# Side-chain swaps in a minibinder against a DUF2116 zinc-ribbon protein

The surface covered by the binder was a stretch of β-sheet with exposed tyrosines, threonines and aliphatic side chains, bordered by loops rich in lysine and glutamate. It belonged to a DUF2116 family Zn-ribbon domain-containing protein from Bacteroidota. All structures and binding effects described here were computed, and none was measured.

Target sequence: MTASDNKTCLACGKTLKGRVDKKFCDDYCRNNYNNQQKAKGSHSSFVRNINNTLLKNRKILESLLPDAEETAKANKDKLQRLGFHFKYITHLYTTKTGKTYFYCYDYGYLPLEHDWFLIVKKKEE

Starting minibinder, 82 residues: SNERLARVARRMLEAARRLGAREGARLARRLLAAYRSGREDEIDSALEALERNGFHYIVLLLFQGGPEDEIVRAFESQLRKQ

This is the structural model for those sequences.
Amino acid sequence: MTASDNKTCLACGKTLKGRVDKKFCDDYCRNNYNNQQKAKGSHSSFVRNINNTLLKNRKILESLLPDAEETAKANKDKLQRLGFHFKYITHLYTTKTGKTYFYCYDYGYLPLEHDWFLIVKKKEE
Amino acid sequence: SNERLARVARRMLEAARRLGAREGARLARRLLAAYRSGREDEIDSALEALERNGFHYIVLLLFQGGPEDEIVRAFESQLRKQ
């Protein structure tokens, strides 16, 4: 550890010796600092769960809509058996005729009668 | 723009006529006339008629400004399945 005057560790505040770009005394201080930053982002596991659920939903919709087809239909029971979470969406799109599509990224669904759903994919530009 | 959408509606009409799909042709003709007129109430009514006849995806693409070829192809594909 080479000396460097008056630089302090970001985790513990002790004077650092060595290169001017050194930030931590050791891996222990660095890990403590990183853990504290994670604690300040108290929503990280919550956000990760939402993202994972949205990706799962997207994969389910993708599996039901083959690339060769424009749309597909699925019943609520089938979506539930596949593990679909209806409340996890990225956005809504409401047509002027009042039909609301629920999207998980680039795949979406429109509620139809009798617990059926129309599955669609937003085309890339 | 209504001019682009009128072109789409005309192509939808041509596809329905080639298939002998009389109801599809009627819906497309109504939509074409509505876009050419530019009257919002007529456009809304024509789109609602499409929705009532199960053309949900076609209406979605029309609102989102979807690719012209995809709208026409999807309309034709749905007519073939009816």
């Amino acid at each position: 550890m080479t000396a460097s005057d008056n630089k302090t560790c970001l985790a513990c505040g002790k004077t650092l010796k060595g290169r001017v770009d050194k930030k931590f005394c050791d891996d222990y201080c660095r890990n403590n600092y990183n853990n504290q930053q994670k604690a300040k982002g108290s929503h990280s596991s919550f956000v990760r769960n939402i993202n994972n659920t949205l990706l799962k939903n997207r994969k389910i919709l993708e599996s039901l809509l083959p690339d060769a087809e424009e749309t597909a239909k699925a019943n609520k029971d089938k979506l539930q058996r596949l593990g679909f979470h209806f409340k996890y969406i990225t956005h809504l799109y409401t047509t002027k005729t009042g039909k609301t599509y629920f999207y998980c990224y680039d795949y979406g669904y429109l509620p139809l009668e009798h617990d059926w759903f129309l599955i669609v994919k937003k085309k890339e530009e | 723009s209504n001019e682009r959408l009128a072109r789409v509606a005309r192509r939808m009409l041509e596809a329905a006529r080639r298939l002998g799909a009389r109801e599809g042709a009627r819906l497309a003709r109504r939509l074409l006339a509505a876009y050419r007129s530019g009257r919002e109430d007529e456009i809304d009514s024509a789109l609602e008629a499409l929705e009532r006849n199960g053309f949900h995806y076609i209406v979605l693409l029309l609102f989102q400004g979807g690719p012209e070829d995809e709208i026409v192809r999807a309309f034709e594909s749905q007519l073939r399945k009816q």

The binder's helix 4 lay across the sheet, presenting His56, Tyr57, Leu60, Phe63 and Gln64. Helix 3 met the target around Lys96 and Thr97, while helix 5 reached target Glu69 and Lys123. Each candidate carried one swap made on the working design, the best one up to that point.

## H56D

Judged against the starting design, the H56D candidate's predicted hold on the target was far firmer. On helix 4, His56 had made a backbone hydrogen bond to target Tyr101 and rested against Leu110 and Leu112. Aspartate kept all but the Leu112 contact. Elsewhere, binder Leu47 gained contact with target Thr97, and binder Asp44 stopped packing against Lys96.

Those shifts hardly explained so large a gain, but a negative charge plausibly suited the nearby target Lys99. Asp56 was carried forward.

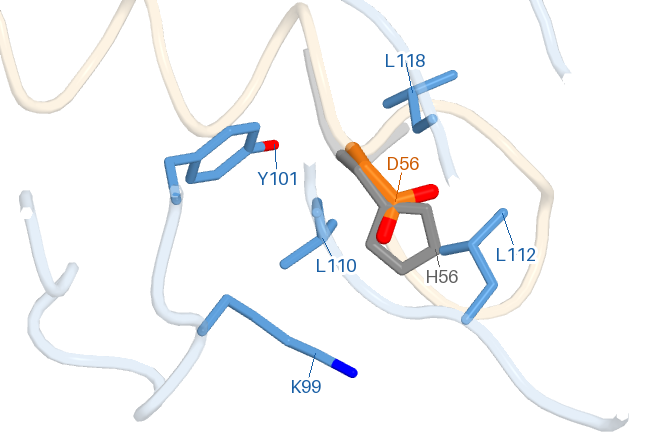
H56D, with the old side chain in gray, the new one in orange, and target residues including Lys99, Tyr101 and Leu110 in blue. The close-ups each come from a single predicted structure, whose polar contacts are dashed; the text goes by what most predictions agree on, which may be fewer bonds.

## G66R

G66R likely favored complex formation. The glycine, in a binder loop, had no steady partner, whereas arginine lay against target Lys123, hydrogen-bonded to the Glu124 backbone and formed a salt bridge with Glu125. Either these contacts or simply replacing a flexible glycine could have helped. Arg66 joined the working design.

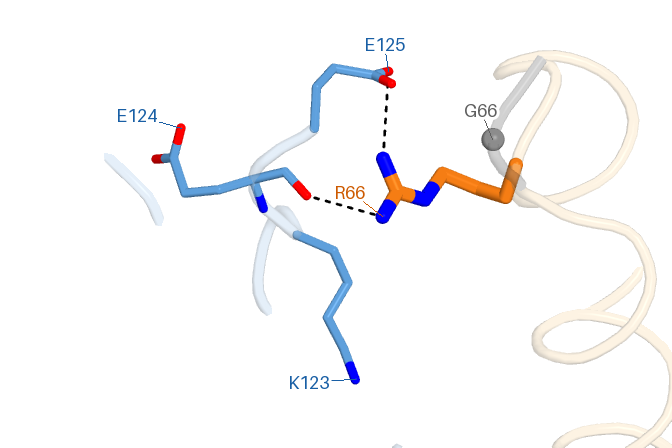
G66R beside target Lys123, Glu124 and Glu125.

## Y57V

With Y57V on the binder, predicted affinity fell sharply relative to the working design. Tyr57 had hydrogen-bonded to target Glu70 and packed against Glu70, Thr71 and Val120. Valine touched only Thr71, probably being too short to span loop and strand. New contacts from binder Asp56 to target Leu118 and binder Ala74 to target Glu70 did not compensate, and tyrosine stayed.

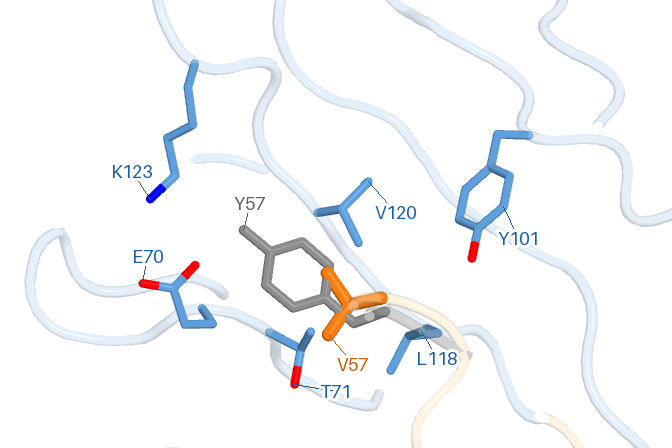
Y57V near target Glu70, Thr71 and Val120.

## L60F

Compared with the working design, L60F produced much looser modelled binding. Leu60 had sat against target Tyr93 and Tyr101, and with phenylalanine the binder could not be placed reliably. An aromatic ring might seem a natural partner for tyrosines, but it may have been too large or rigid here. Leucine was retained.

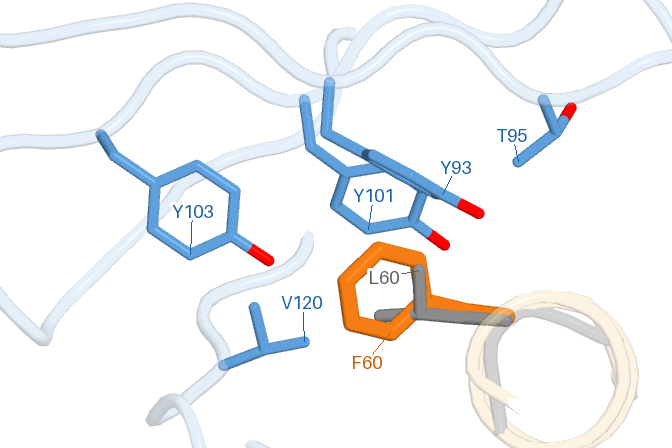
L60F laid onto the working design's pose, by target Tyr93 and Tyr101.

## D56E

Following D56E, computed affinity stayed at about the working design's level. Glutamate reproduced the backbone hydrogen bond to target Tyr101 and the contact with Leu110, suggesting that the site accepted an acid of either length. The working design kept Asp56.

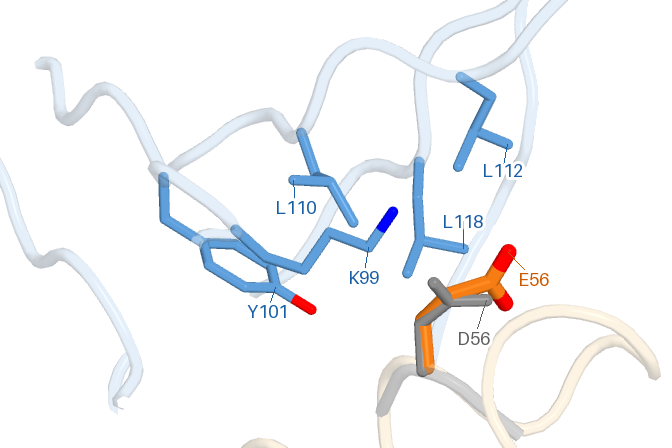
D56E beside target Lys99, Tyr101 and Leu110.

## L60W

The L60W candidate's predicted grip was far looser than the working design's. Where leucine had nestled against target Tyr93 and Tyr101, tryptophan gave no dependable model of the complex. Its bulky indole may have kept helix 4 from settling onto the sheet, and the swap was dropped.

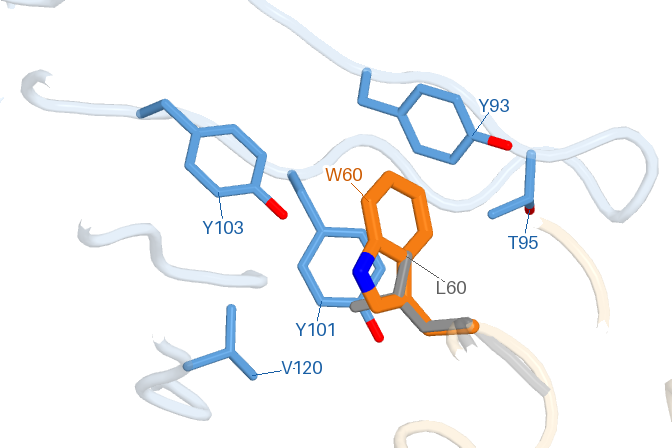
L60W superimposed on the working design's pose, with target Tyr93, Tyr101 and Val120.

## L60V

L60V was predicted to disfavor complex formation strongly, and no convincing binding arrangement emerged. Valine is shorter than leucine and may not have reached both target Tyr93 and Tyr101; its β-branching also suits a helix less well. With larger and smaller hydrophobic residues both faring badly, shape seemed decisive, and Leu60 stayed.

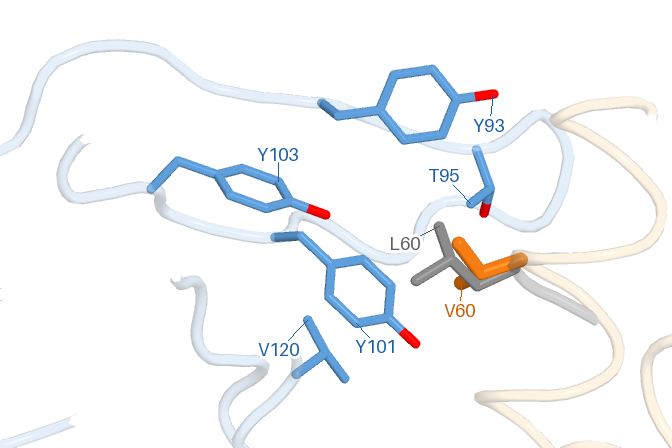
L60V laid onto the working design's pose, facing target Tyr93 and Tyr101.

## R66S

With R66S, expected affinity roughly matched that of the working design. Serine gave up the contacts with target Lys123, Glu124 and Glu125. Meanwhile binder Phe63 picked up target Tyr93, and binder Ser77 and Lys81 made a hydrogen bond and a salt bridge, respectively, to target Glu70.

These may have offset the loss, or arginine's contacts may have mattered less than the removal of glycine. Arg66 remained in place.

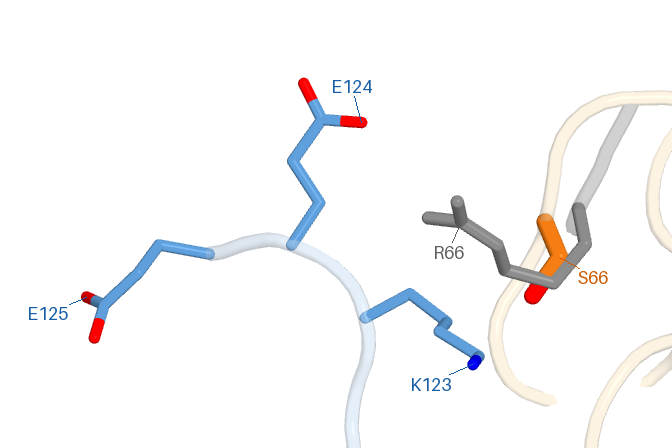
R66S alongside target Lys123, Glu124 and Glu125.

## E51R

E51R produced far weaker predicted binding than the working design. From helix 3, Glu51 had hydrogen-bonded to target Thr97 and leaned on both Thr97 and Lys99. The arginine candidate had no trustworthy docked position. Reversing the charge probably introduced repulsion at this lysine-bearing edge, and glutamate was kept.

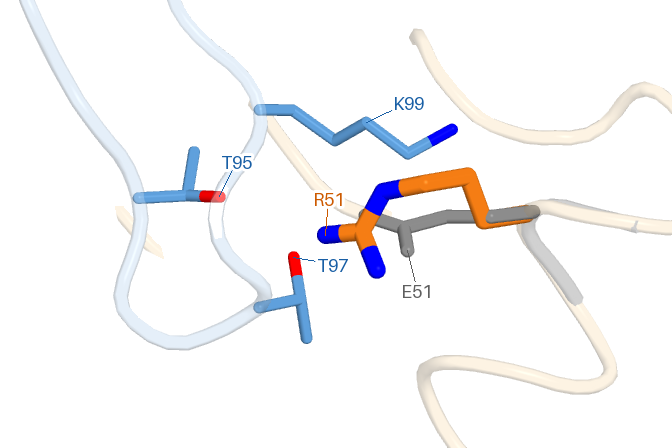
E51R overlaid on the working design's pose, near target Thr95, Thr97 and Lys99.

## D56L

After D56L, computed affinity dropped far below the working design's. Asp56 had contacted target Tyr101 and Leu110, but with leucine the binder's placement became uncertain. The target's neighboring leucines made a hydrophobic residue look reasonable, yet charge or polarity near Lys99 apparently counted for more. The swap was set aside.

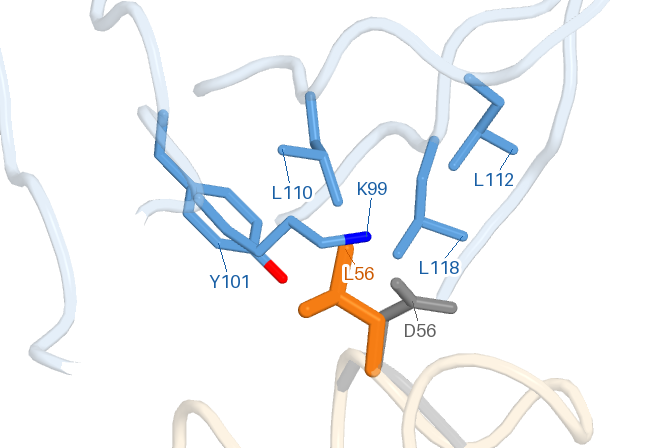
D56L laid onto the working design's pose, among target Lys99, Leu110 and Leu112.

## Y57H

Against the working design, the Y57H candidate's modelled hold was looser. Histidine still touched target Thr71 and Val120 but lost both the hydrogen bond and the packing with Glu70. Binder Ala74 gained contact with that glutamate, while binder Arg66 no longer lay against target Lys123. The smaller ring seemed to do only part of tyrosine's job and was not adopted.

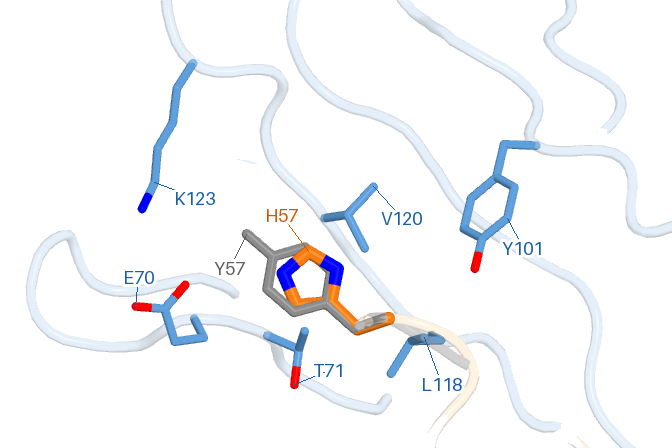
Y57H with target Glu70, Thr71, Val120 and Lys123.

## Y57E

Y57E likely disfavored complex formation by a wide margin, and the model offered no reliable contacts to inspect. Glutamate removed the ring that had covered target Thr71 and Val120, and presumably brought a like charge close to target Glu70. Tyr57 was retained.

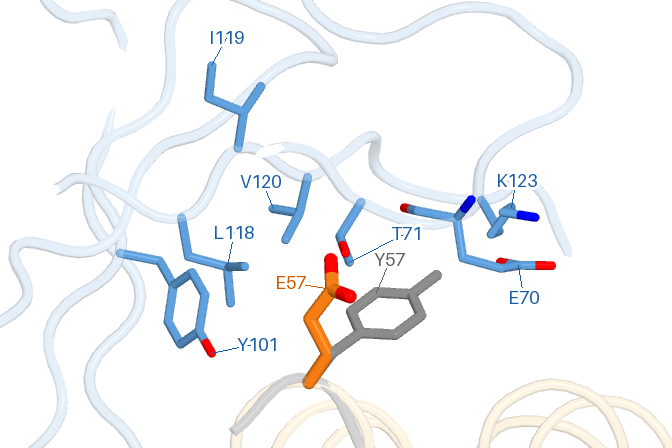
Y57E superimposed on the working design's pose, near target Glu70, Thr71 and Val120.

## D56I

With D56I, predicted affinity was much lower than the working design's. No well-defined complex remained in which to check the former contacts with target Tyr101 and Leu110. Isoleucine echoed leucine, again suggesting that this site suited an acid far better than an aliphatic group. Asp56 stayed.

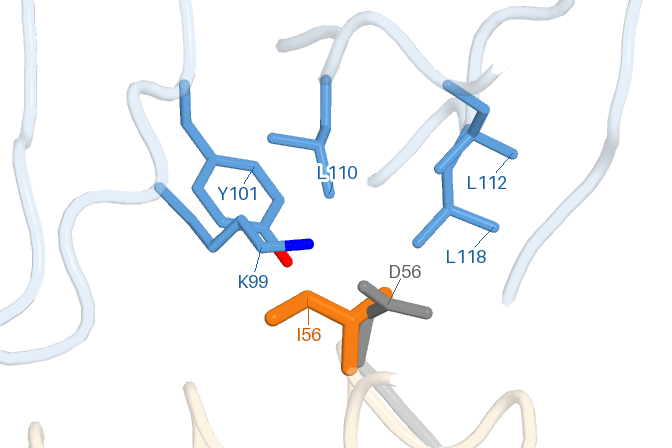
D56I overlaid on the working design's pose, by target Lys99, Tyr101 and Leu110.

## Y57R

Y57R gave much looser computed binding than the working design. Arginine could in principle have paired with target Glu70, but the binder found no credible seat. A flexible, charged chain was probably a poor substitute for a ring against target Thr71 and Val120, and the swap was discarded.

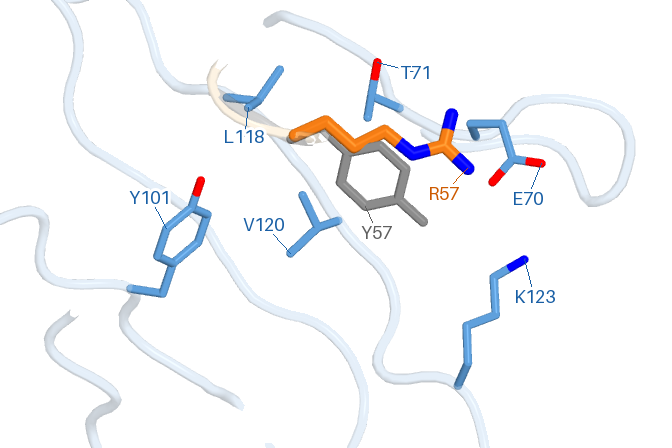
Y57R laid onto the working design's pose, with target Glu70, Val120 and Lys123.

## Y57W

Following Y57W, modelled affinity decreased steeply from that of the working design. Tryptophan preserved packing against target Thr71 and Val120 but, like histidine, lost Glu70. Aromatic character alone therefore seemed insufficient without tyrosine's shape and terminal hydroxyl. The working design was unchanged.

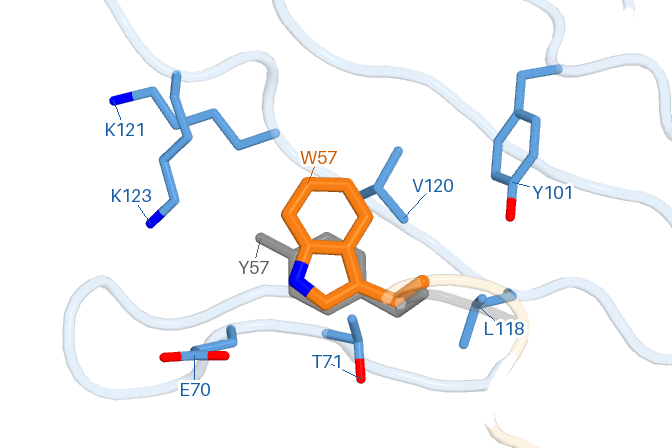
Y57W beside target Glu70, Thr71 and Val120.

## F63D

The F63D candidate's predicted hold was far firmer than the working design's. Near the end of helix 4, Phe63 had rested on target Thr95, Lys96 and Thr97. Aspartate packed against Tyr93 and Thr95, made backbone and side-chain hydrogen bonds with Tyr93, and hydrogen-bonded to the Lys96 backbone. On helix 3, binder Leu47 gained contact with target Lys96, and binder Glu51 formed a salt bridge with Lys99.

The small carboxylate probably satisfied polar groups that the phenyl ring could only cover, perhaps also letting helix 3 sit closer. Asp63 was carried forward.

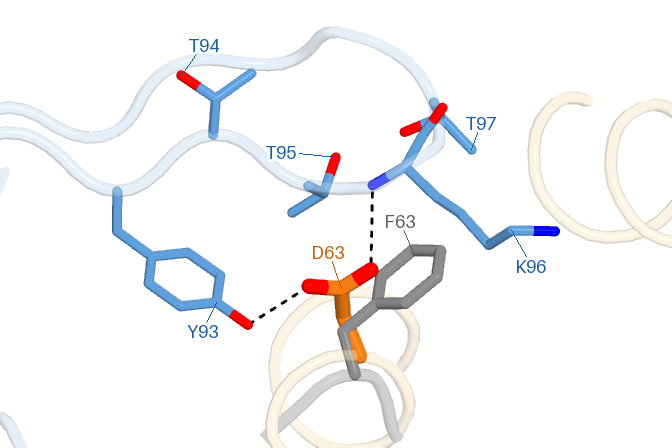
F63D against the target segment from Tyr93 to Thr97.

## The final design and what the target wants

The highest-ranked design combined H56D, G66R and F63D, and was predicted to bind far better than the start, with a confidently modelled interface.

Final sequence: SNERLARVARRMLEAARRLGAREGARLARRLLAAYRSGREDEIDSALEALERNGFDYIVLLLDQGRPEDEIVRAFESQLRKQ

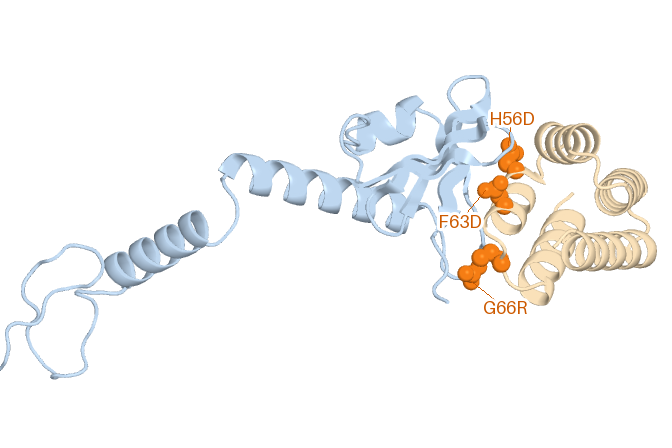
The whole final complex, with the target in pale blue, the binder in pale orange and the side chains that differ from the start as orange spheres.

The predictions favored two closely fitted anchors on binder helix 4: leucine at 60, against target Tyr93, Tyr101 and Val120, and tyrosine at 57, spanning target Glu70, Thr71 and Val120. Every replacement tried at either position ranked lower.

Around these anchors they favored acids on the binder: aspartate or glutamate at 56, glutamate at 51, and aspartate at 63 for hydrogen bonding to target Tyr93 and the Lys96 backbone. In the final model, Glu51 and Asp56 both paired with target Lys99, while binder Glu40 and Asp44, which were never varied, paired with Lys96. Loop position 66 was more forgiving, with arginine preferred to glycine and serine doing about as well as arginine.

The changes to avoid, by these predictions, were resizing Leu60, replacing Tyr57, putting an aliphatic side chain at 56 and reversing the charge at 51.